Interviewer: How does a small protein cover exposed aromatic and aliphatic side chains while also suiting the arginines and lysines around them? That is the problem at this site on a Fibrobacter catalase.

The target, possibly one domain of the protein, is: MFHPIRHFITITKHRNEVVRLCFKAGIGFQGLFHDLSKYSPTEFIPGARYYSGKESPNNGERRDTGMSLAWMHHKGRNKHHFEFWYDYELATKKIVPMDMPDRYIKEMFCDRIAASKTYNKAGYTQRSPLEYLEKSTAREKMTENTYRKLLYLLRLLAEKGEKETLRFVRHCKVLPLAEIAPSTSP

The starting minibinder is: DEEDDRIFRRLRRLAFRLFAVATDEGEERWDKLLRARDEFPDNIDPDSVEEKREDFKRRLEEIRLSGEAAELADDLIDAYFEYEEEDDD

The two are predicted to dock like this:
């Protein structure tokens, strides 16, 4: 079923929150352009077609067609997604993750807060984004540098709350690296 | 507050309208605009705000946006820097 109005409202509410967070984080100009590609026909039409209210419409597109062209378009135009930061490594001839610049880690952090609020609704707490990261496979899909910077911010959010964490991000020139145990390779 | 909400709404609308006009001219134009945005500094020294404002406008002129897109870009930049002056400190 085709749900253009519900999809539009959903992506616009999300973007509005990310913009607000980005201004508090000191990256407001960058944040003004957050997710605008979702309004392009390439991304909007599948988003409306596969809208469910329960998961990303990209998953519905994947189940129906075998891949999400909307997602491929989106990640190629939105540097706040770590999936953009993959490149060919000459030494190994593999496509591997690259470090995200801090300005995009800051935007990813804001994006994850907003997404967490949308997903958890009344159940959202300042720990929710950290808990999601810890349950995810993101550590395997990012460089150690990128992961540790994101983890630092999410731990600070859990400990100090949104206002204090965004103030820290606003004035931070180089994002700190969280202390972590070495990755185990089973 | 209510004043911040109104300003953010205006900024969001300007950015959205710029996106709509620029992409109607072709995704290449939008991609160039995003590249210019990515070069925008995220930590502007208050003493250099006017210099950065003019430098960014000059970079946008090099993209050769249409008249409508160029006007929206100028409006967005002016509105953004007016907000930064009021919100500084």
């Amino acid at each position: 079923m085709f749900h253009p109005i519900r999809h539009f409202i959903t992506i616009t509410k999300h973007r509005n929150e990310v913009v607000r967070l980005c201004f508090k984080a000191g990256i407001g100009f960058q944040g003004l352009f957050h997710d605008l590609s979702k309004y392009s026909p390439t991304e909007f039409i599948p988003g409306a077609r596969y809208y469910s209210g329960k998961e990303s419409p990209n998953n519905g597109e994947r189940r129906d067609t075998g891949m999400s062209l909307a997602w491929m378009h989106h990640k190629g135009r939105n540097k706040h997604h770590f999936e953009f930061w993959y490149d060919y490594e000459l030494a190994t001839k593999k496509i591997v993750p690259m470090d995200m610049p801090d300005r995009y880690i800051k935007e990813m952090f804001c994006d994850r807060i907003a997404a967490s609020k949308t997903y958890n609704k009344a159940g959202y707490t300042q720990r929710s984004p950290l808990e999601y990261l810890e349950k995810s496979t993101a550590r395997e899909k990012m460089t150690e540098n990128t992961y540790r910077k994101l983890l630092y911010l999410l731990r600070l959010l859990a400990e100090k709350g949104e206002k204090e964490t965004l103030r820290f991000v606003r004035h931070c020139k180089v994002l700190p690296l969280a202390e972590i145990a070495p990755s185990t390779s089973p | 507050d209510e004043e911040d909400d109104r300003i953010f709404r205006r900024l969001r609308r300007l950015a959205f309208r710029l996106f709509a006009v620029a992409t109607d001219e072709g995704e290449e134009r939008w991609d160039k605009l995003l590249r210019a945005r990515d070069e925008f500094p995220d930590n502007i020294d208050p003493d250099s705000v006017e210099e950065k404002r003019e430098d960014f406008k000059r970079r946008l002129e090099e993209i050769r946006l249409s008249g409508e897109a160029a006007e929206l870009a100028d409006d967005l930049i002016d509105a953004y820097f007016e907000y930064e002056e009021e919100d500084d400190d």

Designer: The structures, and every verdict on whether binding rises, falls or holds, come from computation rather than measurement. Each round edits the current lead, the best design so far, and is compared with it.

Interviewer: What happens with p.Arg37Val, p.Asp42Glu and p.Asp47Glu?

Designer: Binder Arg37, in helix 2, lies against target Phe29, Gln30 and Phe33 and hydrogen-bonds to the Gln30 backbone. The two loop aspartates make little or no contact. The variant is expected to be a stronger binder and becomes the current lead. Val37 keeps both phenylalanines, Glu42 meets target Ile27, and Glu47 stays unengaged. Valine plausibly suits this greasy patch better than a charge, though the edits share the credit.

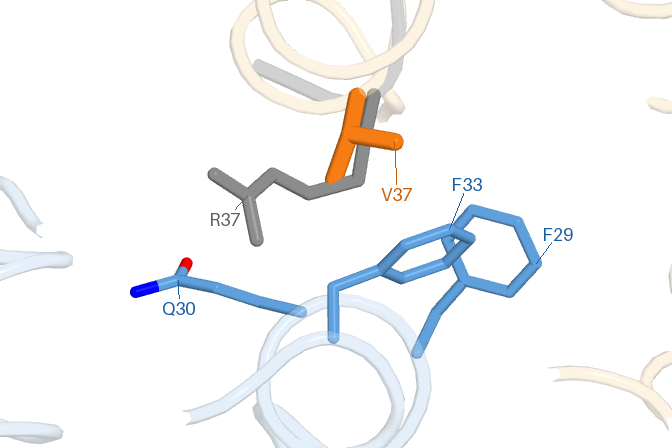
The p.Arg37Val edit beside Phe29, Gln30 and Phe33, with the old side chain gray, the new one orange and target residues blue. Dashes in these pictures mark polar contacts in a single prediction; a bond that most other predictions lack is treated as absent in the text.

Interviewer: And p.Val37Tyr with p.Glu42Gln?

Designer: These replace the side chains now on target Phe29, Phe33 and Ile27. The pair underperforms in silico. The new residues keep those partners, but binder Phe40 loses its backbone hydrogen bond to target Arg103. Tyrosine may be too bulky, or the lost charge may matter.

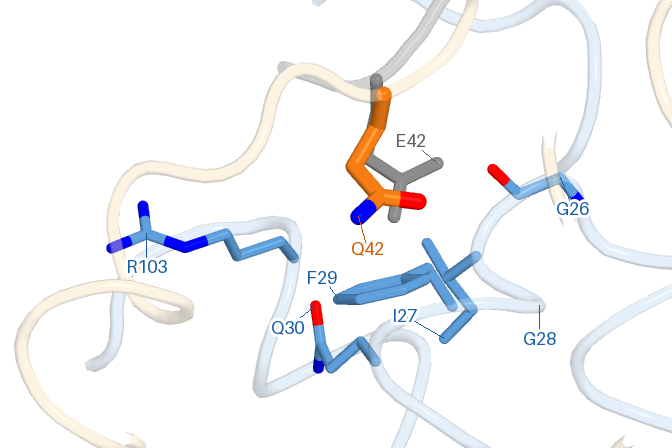
The p.Glu42Gln edit near target Ile27, Phe29 and Arg103.

Interviewer: What about p.Glu27Asp and p.Tyr80Trp?

Designer: Binder Glu27, in helix 2, hydrogen-bonds to target His73 and forms a salt bridge with Arg77. Binder Tyr80, in helix 4, rests on target Phe23 and Phe29. The calculation disfavors this round. Trp80 adds target Gly28, but Asp27 loses both polar bonds, probably because it is one carbon shorter.

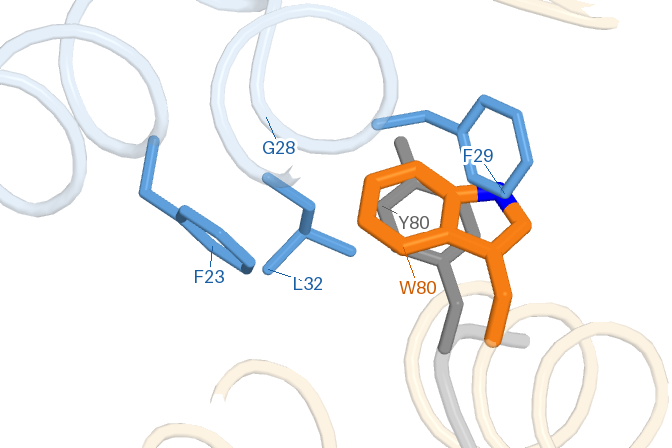
The p.Tyr80Trp edit among target Phe23, Gly28, Phe29 and Leu32.

Interviewer: How do p.Phe16Trp and p.Leu76Trp fare?

Designer: Binder Phe16, in helix 1, touches target Tyr39, and Leu76, in helix 4, touches target Phe29 and Phe33. This is expected to be a far weaker binder. The binder shifts on the target: Trp16 leaves Tyr39, and Trp76 trades Phe33 for target Phe23, Gly28 and Leu32. The larger rings apparently do not fit the original arrangement.

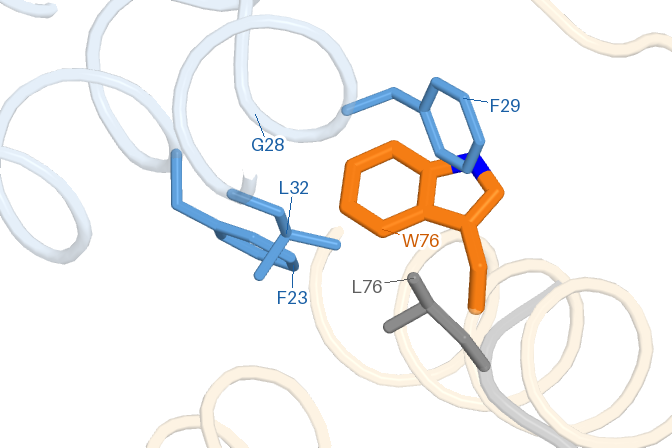
The p.Leu76Trp edit by target Phe23, Gly28, Phe29 and Leu32, with the old binder overlaid on the new pose.

Interviewer: What comes of p.Phe19Trp, p.Asp31Tyr and p.Asp38Ile?

Designer: Binder Phe19, in helix 1, covers target Leu36, Ser37, Tyr39 and Ser40. In helix 2, Asp31 pairs with target Arg77, while Asp38 bonds to target Lys79, Tyr104 and, through a backbone hydrogen bond, Arg103. The trio underperforms in silico. Trp19 loses Ser37, Tyr31 hydrogen-bonds to Arg77, and Ile38 only grazes Arg103. Removing acids beside basic residues could be the cost, but so could the larger ring.

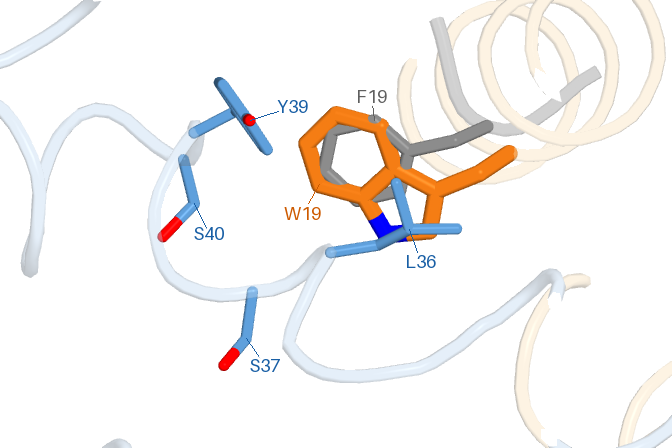
The p.Phe19Trp edit over target Leu36, Ser37, Tyr39 and Ser40.

Interviewer: And p.Leu33Tyr with p.Val37Leu?

Designer: Both binder residues face target Phe33 from helix 2, and Val37 also meets target Phe29. The variant is disfavored by the calculation. Those contacts persist, while binder Asp38 packs less against target Lys79. Extra bulk may nudge the helix outward.

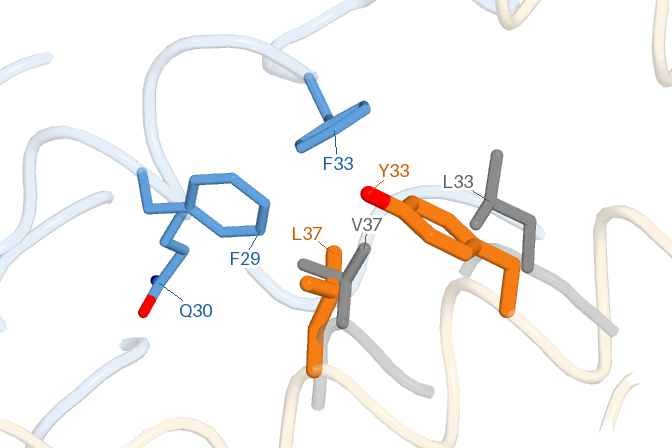
The p.Val37Leu and p.Leu33Tyr edits against target Phe29, Gln30 and Phe33.

Interviewer: What do p.Arg12Tyr and p.Asn43Gln do?

Designer: Binder Arg12, in helix 1, touches target Asn16 and Val19, close to the like-charged target Arg15. Loop residue Asn43 skims target Arg170 and Lys173. Predicted binding is about the same, so the current lead stays. Tyr12 hydrogen-bonds to Arg15 and Asn16, and Gln43 to the target's Cys172 backbone. A lost salt bridge between binder Asp4 and target Lys24 may offset those gains.

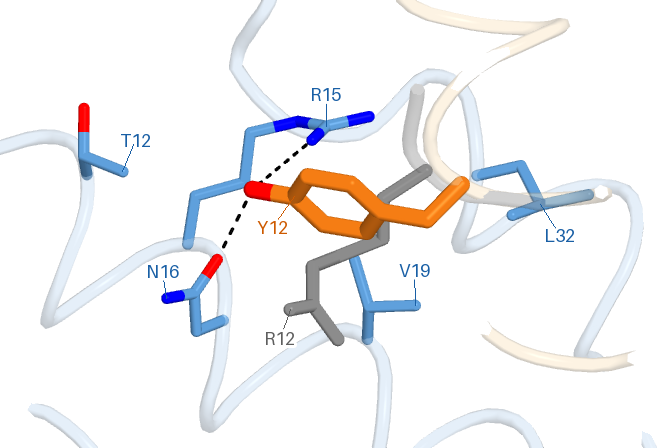
The p.Arg12Tyr edit near target Arg15, Asn16 and Val19.

Interviewer: How about p.Phe40Tyr and p.Glu42Asp?

Designer: In the binder's loop, Phe40 sits on target Phe29 and has that backbone bond to Arg103, while Glu42 touches target Ile27. The result is expected to be a weaker binder. Asp42 keeps Ile27, but Tyr40 holds no lasting contact. Its hydroxyl may be poorly accommodated there.

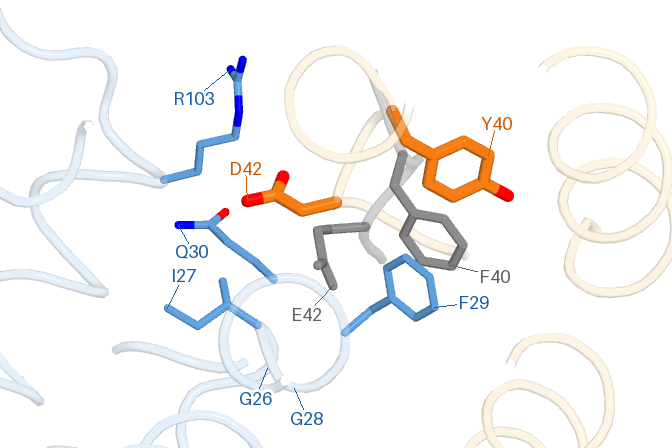
The p.Glu42Asp and p.Phe40Tyr edits by target Ile27, Phe29 and Arg103.

Interviewer: And p.Asn43Leu with p.Glu84Asp?

Designer: Binder Asn43 is at the fringe, and Glu84, in helix 4, forms a salt bridge with target Arg170. This round underperforms in silico. Neither replacement engages the target, and binder Phe40 loses its backbone bond. The shorter acid probably cannot reach, and leucine may disturb the loop.

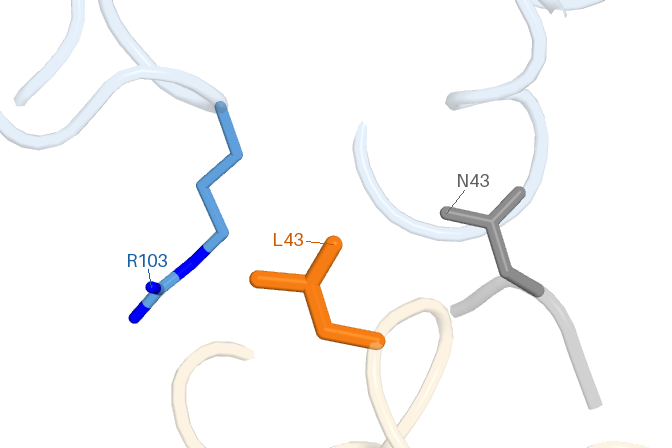
The p.Asn43Leu edit and target Arg103, with the old binder overlaid on the new pose.

Interviewer: What about p.Phe8Ile and p.Glu85Ala?

Designer: Binder Phe8, in helix 1, leans on target Arg20 and Phe23, while Glu85, in helix 4, has no regular partner. The calculation favors the pair, which joins the current lead. Ile8 keeps only Phe23, and Ala85 stays free. Binder Leu34 gains target Arg77, and binder Asp4 loses its salt bridge. These contacts do not clearly explain the gain.

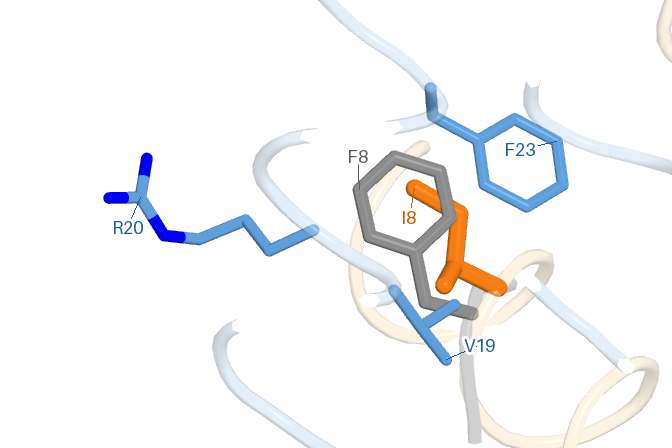
The p.Phe8Ile edit beside target Val19, Arg20 and Phe23.

Interviewer: How do p.Asp38Ala and p.Asn43Asp compare?

Designer: Binder Asp38 bonds to target Lys79, Arg103 and Tyr104, and Asn43 brushes target Lys173. The variant performs about equally in silico and is not carried forward. Ala38 retains just the backbone bond to Arg103, and Asp43 stays marginal. The Asp38 side chain seems dispensable here, unless the new acid compensates.

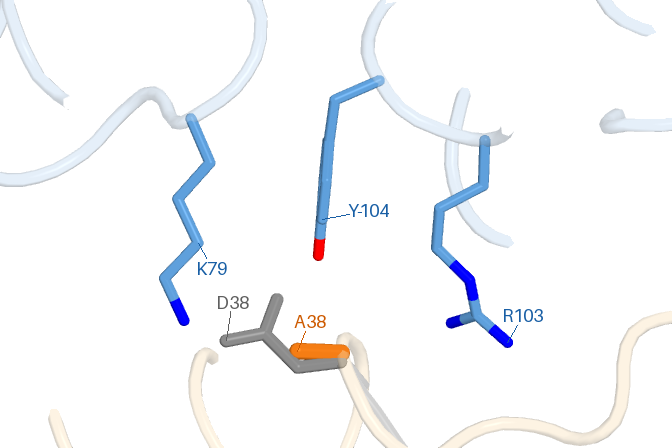
The p.Asp38Ala edit near target Lys79, Arg103 and Tyr104.

Interviewer: And p.Phe40Val with p.Asn43Asp?

Designer: The binder's Phe40 ring lies on target Phe29, with Asn43 again peripheral. This combination is disfavored by the calculation. Val40 keeps the backbone bond but loses Phe29, Asp43 is unengaged, and binder Glu42 loses a salt bridge to target Arg103. Since Asp43 also appears in the neutral round, the missing ring is the likelier cause.

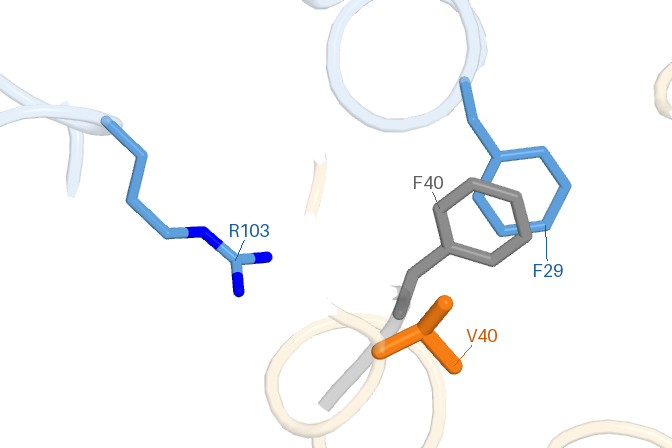
The p.Phe40Val edit with target Phe29 and Arg103.

Interviewer: What if p.Asp38Ala and p.Phe40Val come together?

Designer: Both original residues have backbone bonds to target Arg103, besides their side-chain contacts. The design is expected to be a much weaker binder. Val40 does touch target Phe29, but both backbone bonds vanish. The two positions may support each other in holding this segment, making their joint replacement especially costly.

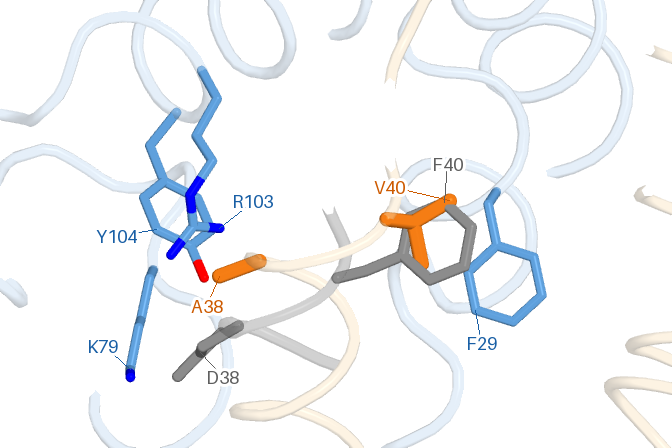
The p.Asp38Ala and p.Phe40Val edits among target Phe29, Lys79, Arg103 and Tyr104.

Interviewer: What about p.Asp38Ala, p.Glu51Ala and p.Leu76Ile?

Designer: Binder Asp38 holds its polar network, Glu51 in helix 3 has no steady partner, and Leu76 meets target Phe29 and Phe33. The set underperforms by a wide margin in silico. Ala38 scarcely reaches its former partners, and Ile76 only skims target Phe29 and Leu32. Branching nearer the backbone may spoil the packing and make Asp38 harder to spare.

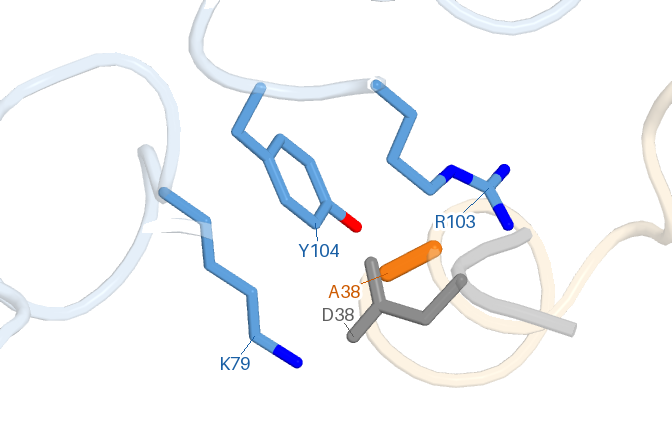
The p.Asp38Ala edit facing target Lys79, Arg103 and Tyr104.

Interviewer: And p.Leu18Ile with p.Ala36Met?

Designer: Binder Leu18, in helix 1, grazes target Phe33, and Ala36, in helix 2, has no stable contact. The calculation disfavors the variant. Neither new residue engages the target, yet binder Asp31 loses its salt bridge to target Arg77. Altered packing within the binder could be responsible.

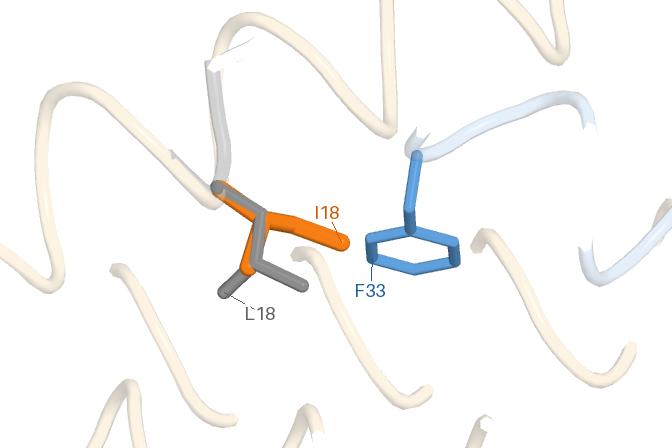
The p.Leu18Ile edit and target Phe33.

Interviewer: How do p.Leu18Ile, p.Lys32Arg and p.Phe56Tyr fare?

Designer: Binder Leu18 is marginal, Lys32 in helix 2 is unengaged, and Phe56 in helix 3 touches target Phe29. A weaker binder is expected. Tyr56 keeps Phe29, the other two make no lasting contact, and binder Asp87 loses its salt bridge to target Arg170. Ile18 recurs from the previous round, which suggests a cause without isolating it.

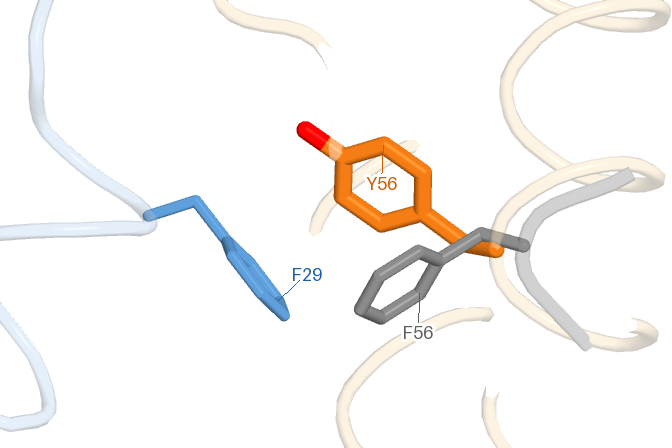
The p.Phe56Tyr edit against target Phe29.

Interviewer: What happens with p.Phe16Val, p.Val37Thr and p.Phe40Tyr?

Designer: Binder Phe16 covers target Tyr39, Val37 and Phe40 both meet target Phe29 and Arg103, and Val37 also touches target Phe33. This round underperforms in silico. Val16 loses Tyr39, and Thr37 and Tyr40 keep only Phe29. Reduced hydrophobic cover and lost backbone bonds probably both contribute.

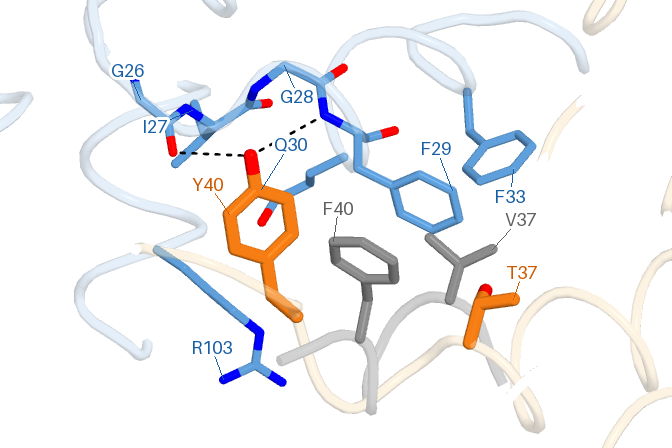
The p.Phe40Tyr and p.Val37Thr edits near target Phe29, Phe33 and Arg103.

Interviewer: Which design is best overall?

Designer: The one carrying p.Phe8Ile, p.Arg37Val, p.Asp42Glu, p.Asp47Glu and p.Glu85Ala. It is expected to be a far stronger binder than the start, and its interface is confidently predicted.

Its sequence is: DEEDDRIIRRLRRLAFRLFAVATDEGEERWDKLLRAVDEFPENIDPESVEEKREDFKRRLEEIRLSGEAAELADDLIDAYFEYEAEDDD

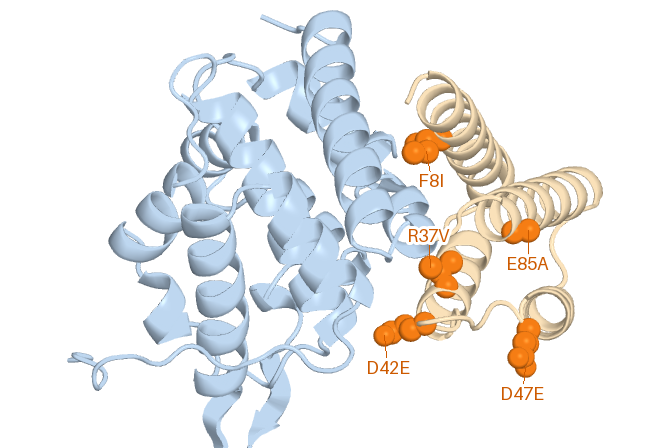
The final complex, with the target pale blue, the binder pale orange and side chains that differ from the start as orange spheres.

Interviewer: So what does this target want from a binder?

Designer: The predictions favor closely fitted hydrophobic side chains. Binder Trp30, Leu33, Leu34, Val37, Phe40, Phe56 and Leu76 cover the patch around target Phe29 and Phe33. Binder Ile8, Leu11, Tyr80 and Tyr83 surround target Phe23, and binder Phe16 and Phe19 meet target Tyr39. At the rim, they favor acids that reach the target's bases: Glu27 and Asp31 to Arg77, Asp38 to Lys79, Glu42 to Arg103, and Asp87 to Arg170.

Because the edits come in groups, single-position lessons remain inferences. Still, the predictions favor a compact, nonpolar residue at binder position 37, phenylalanine at 16 and 40, and leucine at 18 and 76, while 12 appears to tolerate tyrosine. They disfavor enlarging interface residues to tryptophan, shortening salt-bridging glutamates, and especially removing Asp38 together with Phe40 or Leu76.